Mutating a minibinder against bacterial CutA

The target is the bacterial divalent ion tolerance protein CutA: MLVMCTVPNRDTAEILAKALVESRLAACVAIQPPGESVYRWEGRLEKSTELTLFIKTTREGYPALEAAIVRLHPYEVPEILAFDAAGLPAYMKWVSDSVIASSPLLSDSGEE

The starting design is a 68-residue minibinder: GSFSAAELTEARVAIALLRAAKEILENLEKDNYSSSSRSGRSKKFQIKQIRKNIRFIERELEKFRKAQ

Folding the sequences together gives this model.
């Protein structure tokens, strides 16, 4: 599974990428160069500099990954988009072997 | 059944997330945000939420320390 997430700056990108890999919620996080986002917010056309993360994980691990990003992300409504991906079988196995399937800490255990 | 391997996995998740949350909080508090769009307007709210998450994770880690 390929997950796209947008972050406001490089420090957030690096902190989040490290935490997701160290916790085994993601096998790999690719940090893209800064770009511009254009969107409407509270009736205004806005433009801001942001970075995109390409996160590789499993379908089973995605709910825990999403919960971790939501807990850490500085935006109130972070961009988190998940896509099913076909890929080289050896790479897909490496991803599967690198990540956990779930985390009780990141389920509804008393915070939501 | 006692599943110490599962408990160690959860401790790893908690430690990684706690470290990340504290670093993000430090950056948010250090940066004197000027008015900005969705990210800046939510800053005070996100600081409150991150502090709440830090306290939750710290309580979960304390359970592992006491269980040793």
């Amino acid at each position: 599974m390929l997950v796209m997430c947008t972050v406001p700056n490089r420090d957030t990108a690096e902190i989040l990428a490290k935490a997701l890999v160290e916790s085994r919620l993601a096998a790999c996080v690719a940090i893209q160069p800064p770009g511009e986002s254009v969107y409407r917010w509270e009736g205004r056309l806005e433009k801001s500099t942001e970075l995109t993360l390409f996160i590789k994980t499993t379908r089973e691990g995605y709910p825990a990954l999403e919960a971790a990003i939501v807990r850490l992300h500085p935006y109130e409504v972070p961009e988190i988009l998940a896509f099913d991906a076909a890929g080289l079988p050896a790479y897909m196995k490496w991803v599967s072997d690198s990540v956990i399937a779930s985390s009780p800490l990141l389920s509804d255990s008393g915070e939501e | 059944g006692s599943f110490s391997a599962a408990e160690l996995t959860e401790a790893r998740v908690a430690i990684a997330l706690l470290r990340a949350a504290k670093e993000i909080l430090e950056n948010l508090e250090k940066d004197n945000y000027s008015s900005s769009s969705r990210s800046g307007r939510s800053k005070k709210f996100q600081i409150k939420q991150i502090r709440k998450n830090i306290r939750f994770i710290e309580r979960e880690l304390e359970k592992f320390r006491k269980a040793q």

The binder's first helix lies across a largely nonpolar patch of the target formed by Ile15, Ala68 and Leu72. Its second helix meets target Arg71 and Pro74, and the connecting loop reaches target Tyr39 and Glu50. All structures and effects here come from comparing computed predictions, not from measurement. Each trial mutates the parent, the best design so far.

It seems from the prediction that the p.Val13Ile variant binds about as strongly as the parent. This first-helix residue still rests on target Ser23 and now reaches Ile100 too. The extra carbon evidently fits but earns nothing.

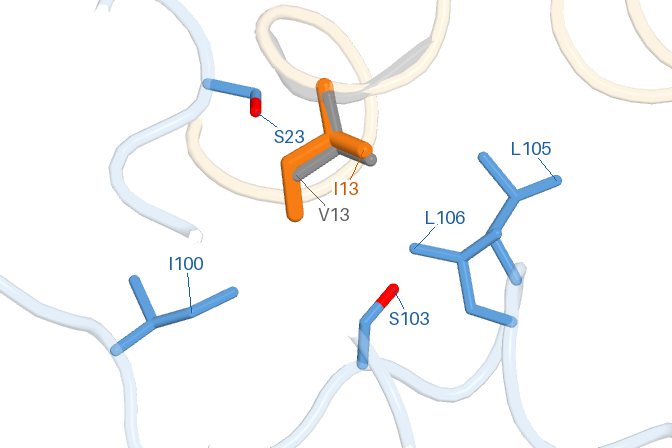
p.Val13Ile near target Ser23 and Ile100, with the old side chain gray, the new one orange and target residues blue. Dashes in these pictures mark polar contacts in a single prediction; the description keeps to bonds found in a majority of the models.

The mutation p.Ile24Val is predicted to be binding-neutral. Binder Ile24 sits against target Ile15 and Leu72, and the shorter valine keeps only Ile15. A slightly smaller hydrophobic side chain apparently suffices.

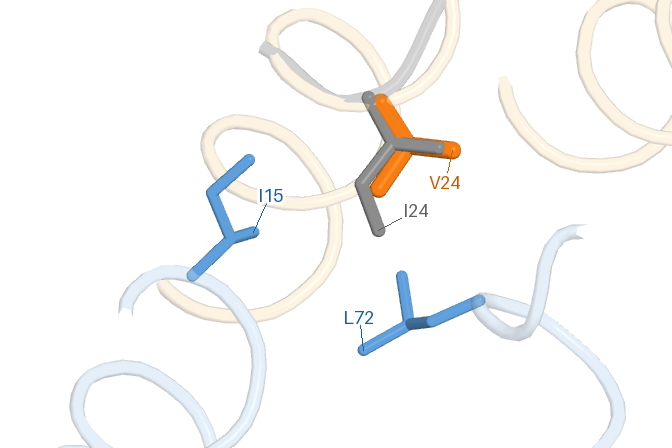
p.Ile24Val beside target Ile15 and Leu72.

Next comes p.Ile24Thr/p.Glu60Ile, and the predicted call is much reduced binding. Threonine only grazes target Ile15 and Leu72, while binder residue 60, in the second helix, stays against target Leu105. Threonine is about valine's size, so its hydroxyl may suit this greasy patch poorly, but the lost glutamate could also be responsible.

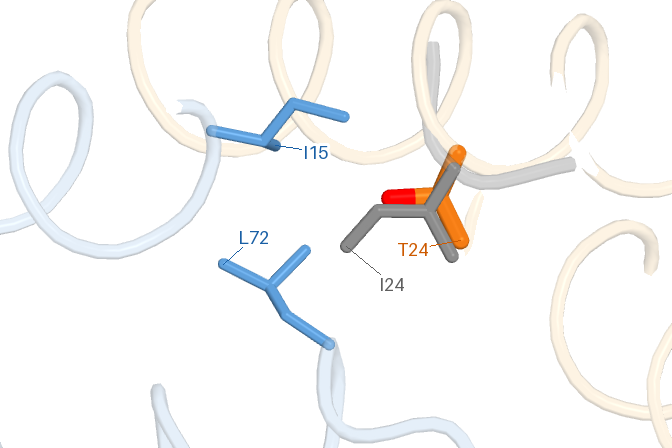
p.Ile24Thr beside target Ile15 and Leu72.

With p.Thr9Arg/p.Asn27Gly, the predicted affinity stays where it was. Arginine loosens threonine's contact with target Ile100, and glycine gives up asparagine's faint touch on target Asp11 and Ile15. Both first-helix positions look peripheral.

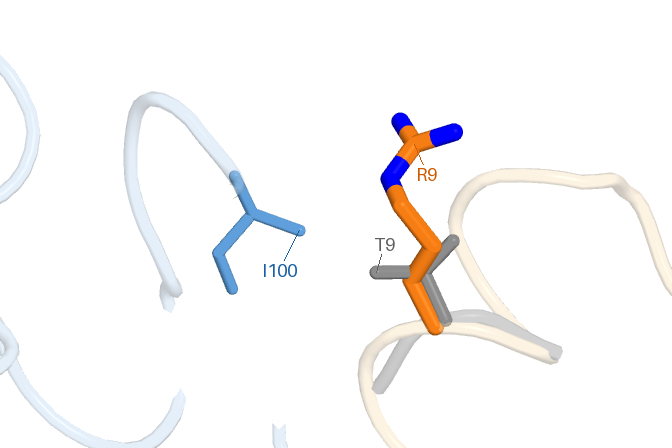
p.Thr9Arg beside target Ile100.

Relative to the parent, p.Val13Glu seems to strongly disfavor complex formation in the model. Glutamate touches target Ser23, Arg24 and Ile100 but forms no salt bridge, and binder Glu10 loses its hydrogen bond to target Ser103. Since isoleucine is tolerated here, the likely cost is an unpaired charge in a spot suited to hydrocarbon.

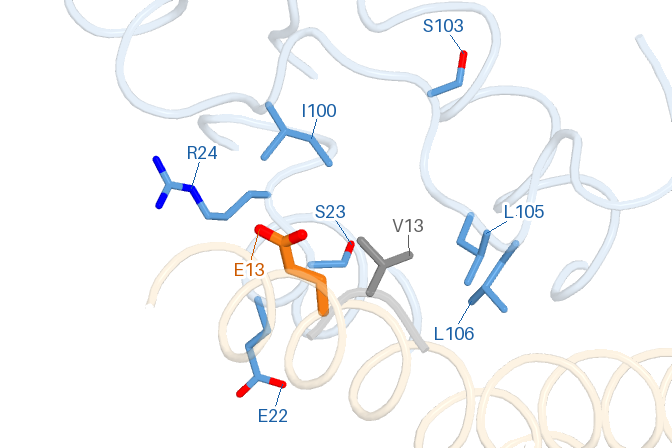
p.Val13Glu among target Ser23, Arg24, Ile100 and Ser103.

The p.Glu10Ile variant appears, by prediction, to bind less strongly than the parent. Binder Glu10 lies on target Ser103 and Pro104 and hydrogen-bonds to Ser103 and the Leu105 backbone. Isoleucine cannot make those bonds and finds no lasting contact instead, which plausibly explains the drop.

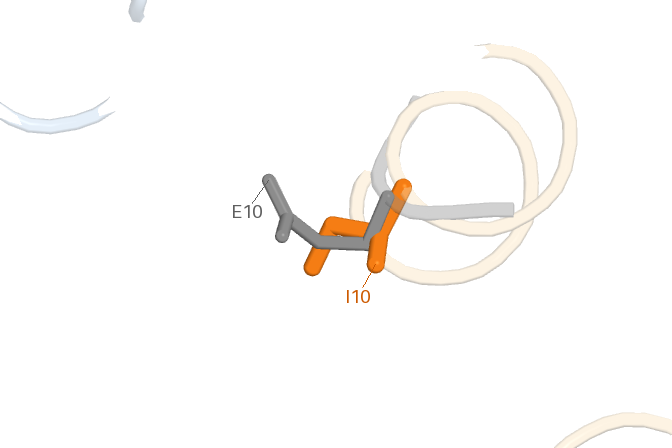
p.Glu10Ile with the old binder overlaid on the new pose, and no target residue near enough to draw.

The pair p.Ser37Gly/p.Gln46Leu is binding-neutral in the model. In the binder's loop, glycine makes a backbone hydrogen bond to target Trp41, which serine only brushed. In the second helix, leucine rests on target Pro74 as glutamine did, suggesting that this contact needs no amide.

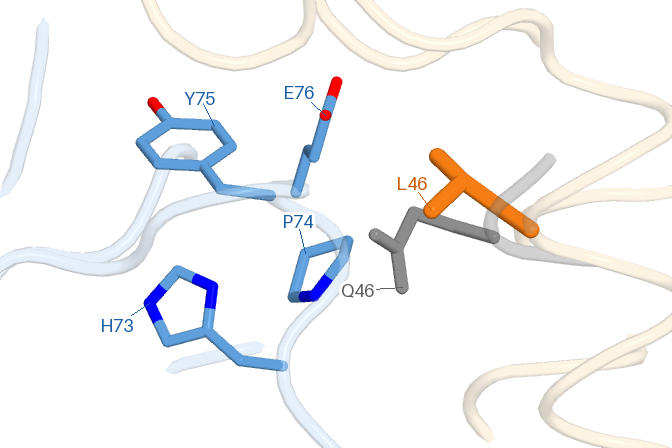
p.Gln46Leu beside target His73, Pro74, Tyr75 and Glu76.

For p.Asn27Asp, the predicted call is no effect on binding. The new carboxylate sits near target Asp11, where repulsion might be expected. Water may screen the charges at this edge of the interface.

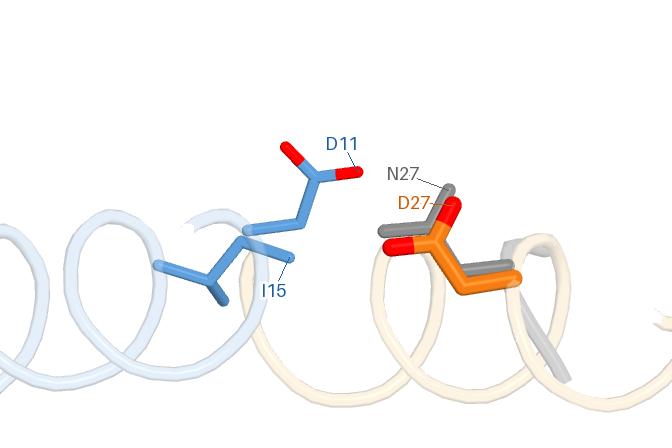
p.Asn27Asp near target Asp11 and Ile15.

With p.Phe56Tyr, the computed affinity holds steady. The second-helix ring still lies against target Arg71 and Leu105, and its new hydroxyl bonds to the Leu105 backbone. That bond may merely replace one to water. None of the mutations so far is carried forward.

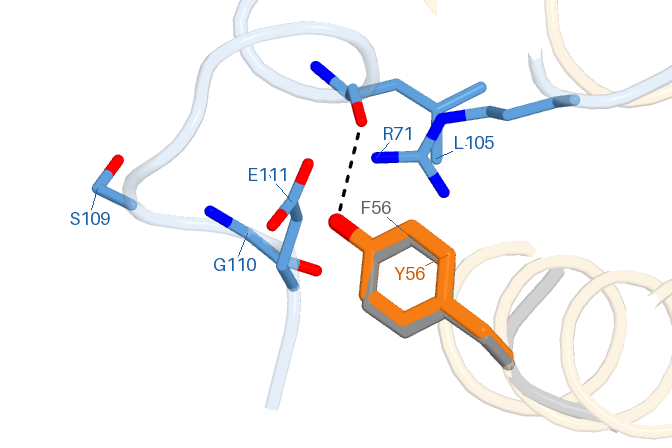
p.Phe56Tyr beside target Arg71 and Leu105.

Compared with the parent, p.Glu23Lys/p.Ile24Ala is predicted to disfavor the complex heavily. Lysine keeps glutamate's contact with target Ile15, but alanine hardly reaches Ile15 and loses Leu72. Leaving this hydrophobic patch uncovered is a likely cause, though the charge reversal may contribute.

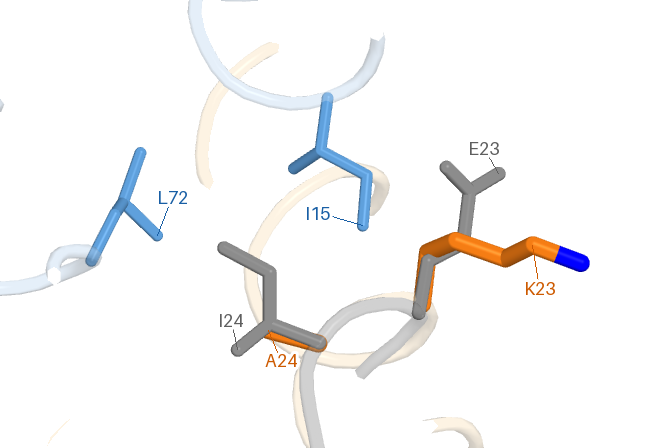
p.Glu23Lys/p.Ile24Ala beside target Ile15 and Leu72.

The p.Arg12Tyr/p.Leu17Tyr variant is predicted to bind far less strongly than the parent. In the parent, binder Arg12 skims target Glu22 and Arg24, while Leu17 nestles against target Ala68 and Leu106. The variant cannot be placed reliably, so its contacts offer no explanation. Tyrosine may be too bulky at position 17, but neither mutation is tested alone.

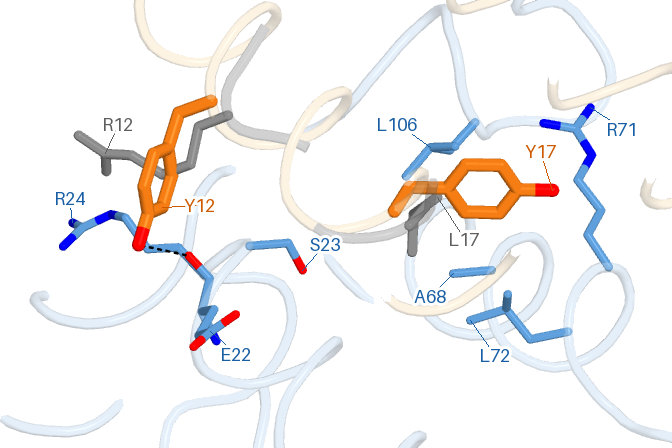
p.Arg12Tyr/p.Leu17Tyr with target Glu22, Arg24, Ala68 and Leu106.

The pair p.Glu23Arg/p.Ile24Arg is a large predicted loss for binding. Again the model settles on no trustworthy arrangement. The original residues cover target Ile15, with Ile24 also on Leu72, and two long cationic side chains would seem a poor match for that surface.

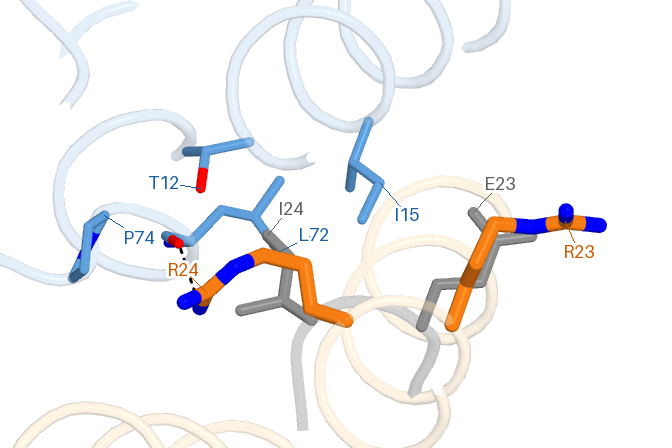
p.Glu23Arg/p.Ile24Arg with target Thr12, Ile15, Leu72 and Pro74.

Turning to p.Ala14Leu/p.Arg38Asp, the predicted call is enhanced binding. Leucine in the first helix presses on target Leu105, which alanine scarcely reached. In the loop, aspartate abandons arginine's contact with target Tyr39 and salt bridge to Glu50, and only brushes Trp41. The binder shifts: its Leu17 gains target Arg71 and Leu72, while its Glu10 lets go of target Ser103. Better hydrophobic packing may outweigh the lost polar bonds, but the credit cannot be assigned to either mutation. This variant becomes the parent.

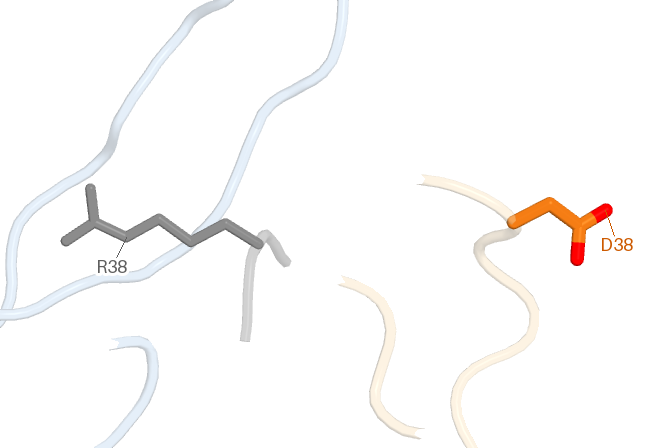
p.Arg38Asp with the old binder overlaid on the new pose, and no target residue near enough to draw.

With p.Gln46Tyr, the predicted affinity falls. In the new parent, binder Gln46 fits against target Pro8, Pro74 and Tyr75. Tyrosine instead touches His73 and Pro74 and hydrogen-bonds to the Leu72 backbone. The binder moves, and its Leu17 loses target Arg71 and Leu72. Leucine was tolerated at position 46 in the earlier parent, so the ring's bulk is the likelier problem.

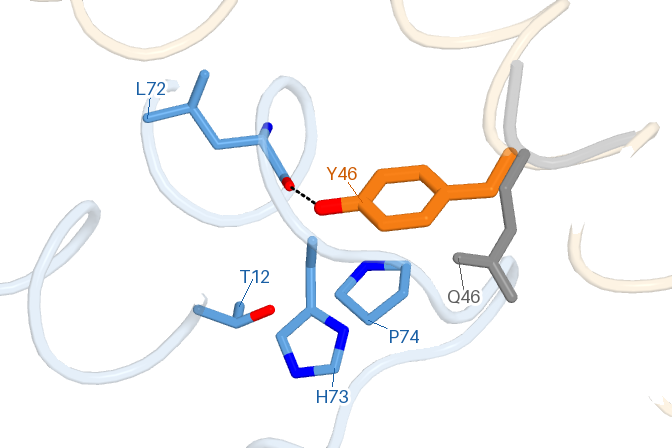
p.Gln46Tyr near target Leu72, His73 and Pro74, with the old binder overlaid on the new pose.

Against the parent, p.Ala21Trp/p.Gln49Asp seems to greatly disfavor the modelled complex. Tryptophan in the first helix reaches target Arg71 and Leu72, where alanine just grazed Leu72. In the second helix, aspartate loses glutamine's hold on target Pro74, Tyr75 and Glu76. The binder shifts, and its Gln46 leaves target Pro8 and Pro74. The indole may wedge the partners apart, or the shorter, acidic aspartate may sit badly near Glu76.

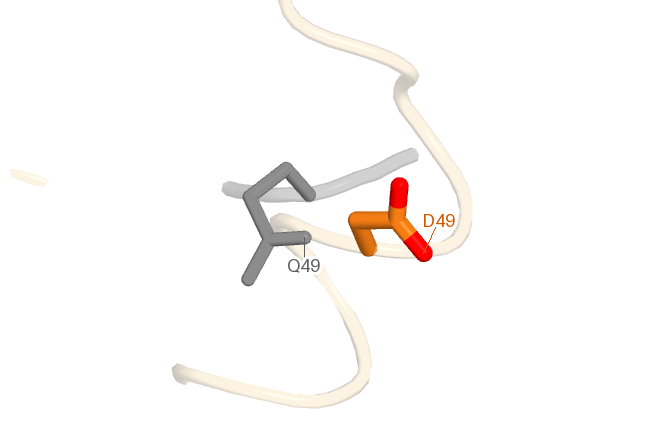
p.Gln49Asp with the old binder overlaid on the new pose, and no target residue near enough to draw.

It seems from the prediction that the p.Phe56Arg variant binds more strongly than the parent. Phenylalanine lies on target Arg71, whereas arginine only brushes Val70, and binder Leu17 gains target Leu105. The new side chain's own contacts do not explain the gain. Removing the ring, which tyrosine had preserved, may let the neighbors settle closer. This mutation is kept.

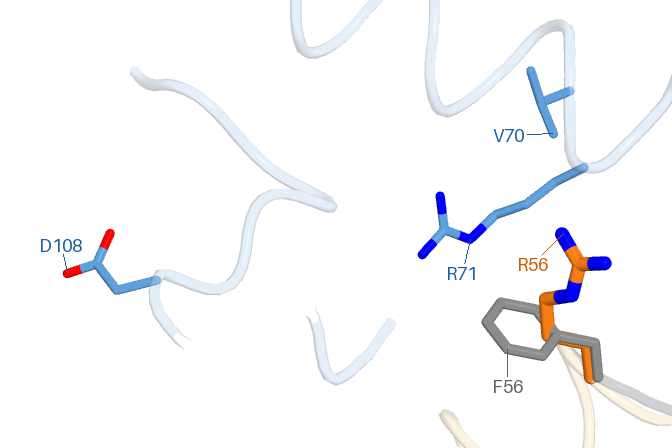
p.Phe56Arg near target Val70, Arg71 and Asp108.

The best design overall carries p.Ala14Leu/p.Arg38Asp/p.Phe56Arg, has a confidently modelled interface, and is predicted to bind better than the start: GSFSAAELTEARVLIALLRAAKEILENLEKDNYSSSSDSGRSKKFQIKQIRKNIRRIERELEKFRKAQ

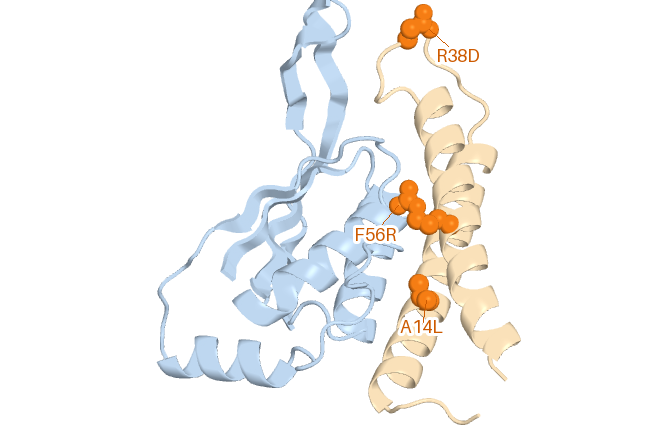
The final complex, with the target pale blue, the binder pale orange and the mutated side chains as orange spheres.

The predictions favor an aliphatic face on the binder's first helix. Valine at 13 and leucine at 14 cover target Leu105, Leu17 spans target Ala68, Arg71, Leu72 and Leu105, and Ala20 meets target Leu72. Isoleucine or valine at 24 covers target Ile15. Positions 9 and 27 appear forgiving, and Glu10 matters in the starting pose but is not among the final contacts.

On the second helix, the favored design sets Gln46, Gln49 and Ile50 around target Pro74. Binder Asn53 hydrogen-bonds to the backbone of target Arg71 and His73, Ile57 rests on Arg71, and Glu60 forms a salt bridge with it. Position 56 does better with arginine than phenylalanine. In the loop, binder Ser39 hydrogen-bonds to target Tyr39 and binder Arg41 pairs with target Glu50, though neither is tested by mutation.

The predictions argue against glutamate at binder position 13 and tyrosine at 46. Less certainly, since these came in pairs, they discourage polar or very small residues at 24, large aromatics at 17 and 21, and aspartate at 49. They favor snug nonpolar packing, and an added hydrogen bond alone does not promise a gain.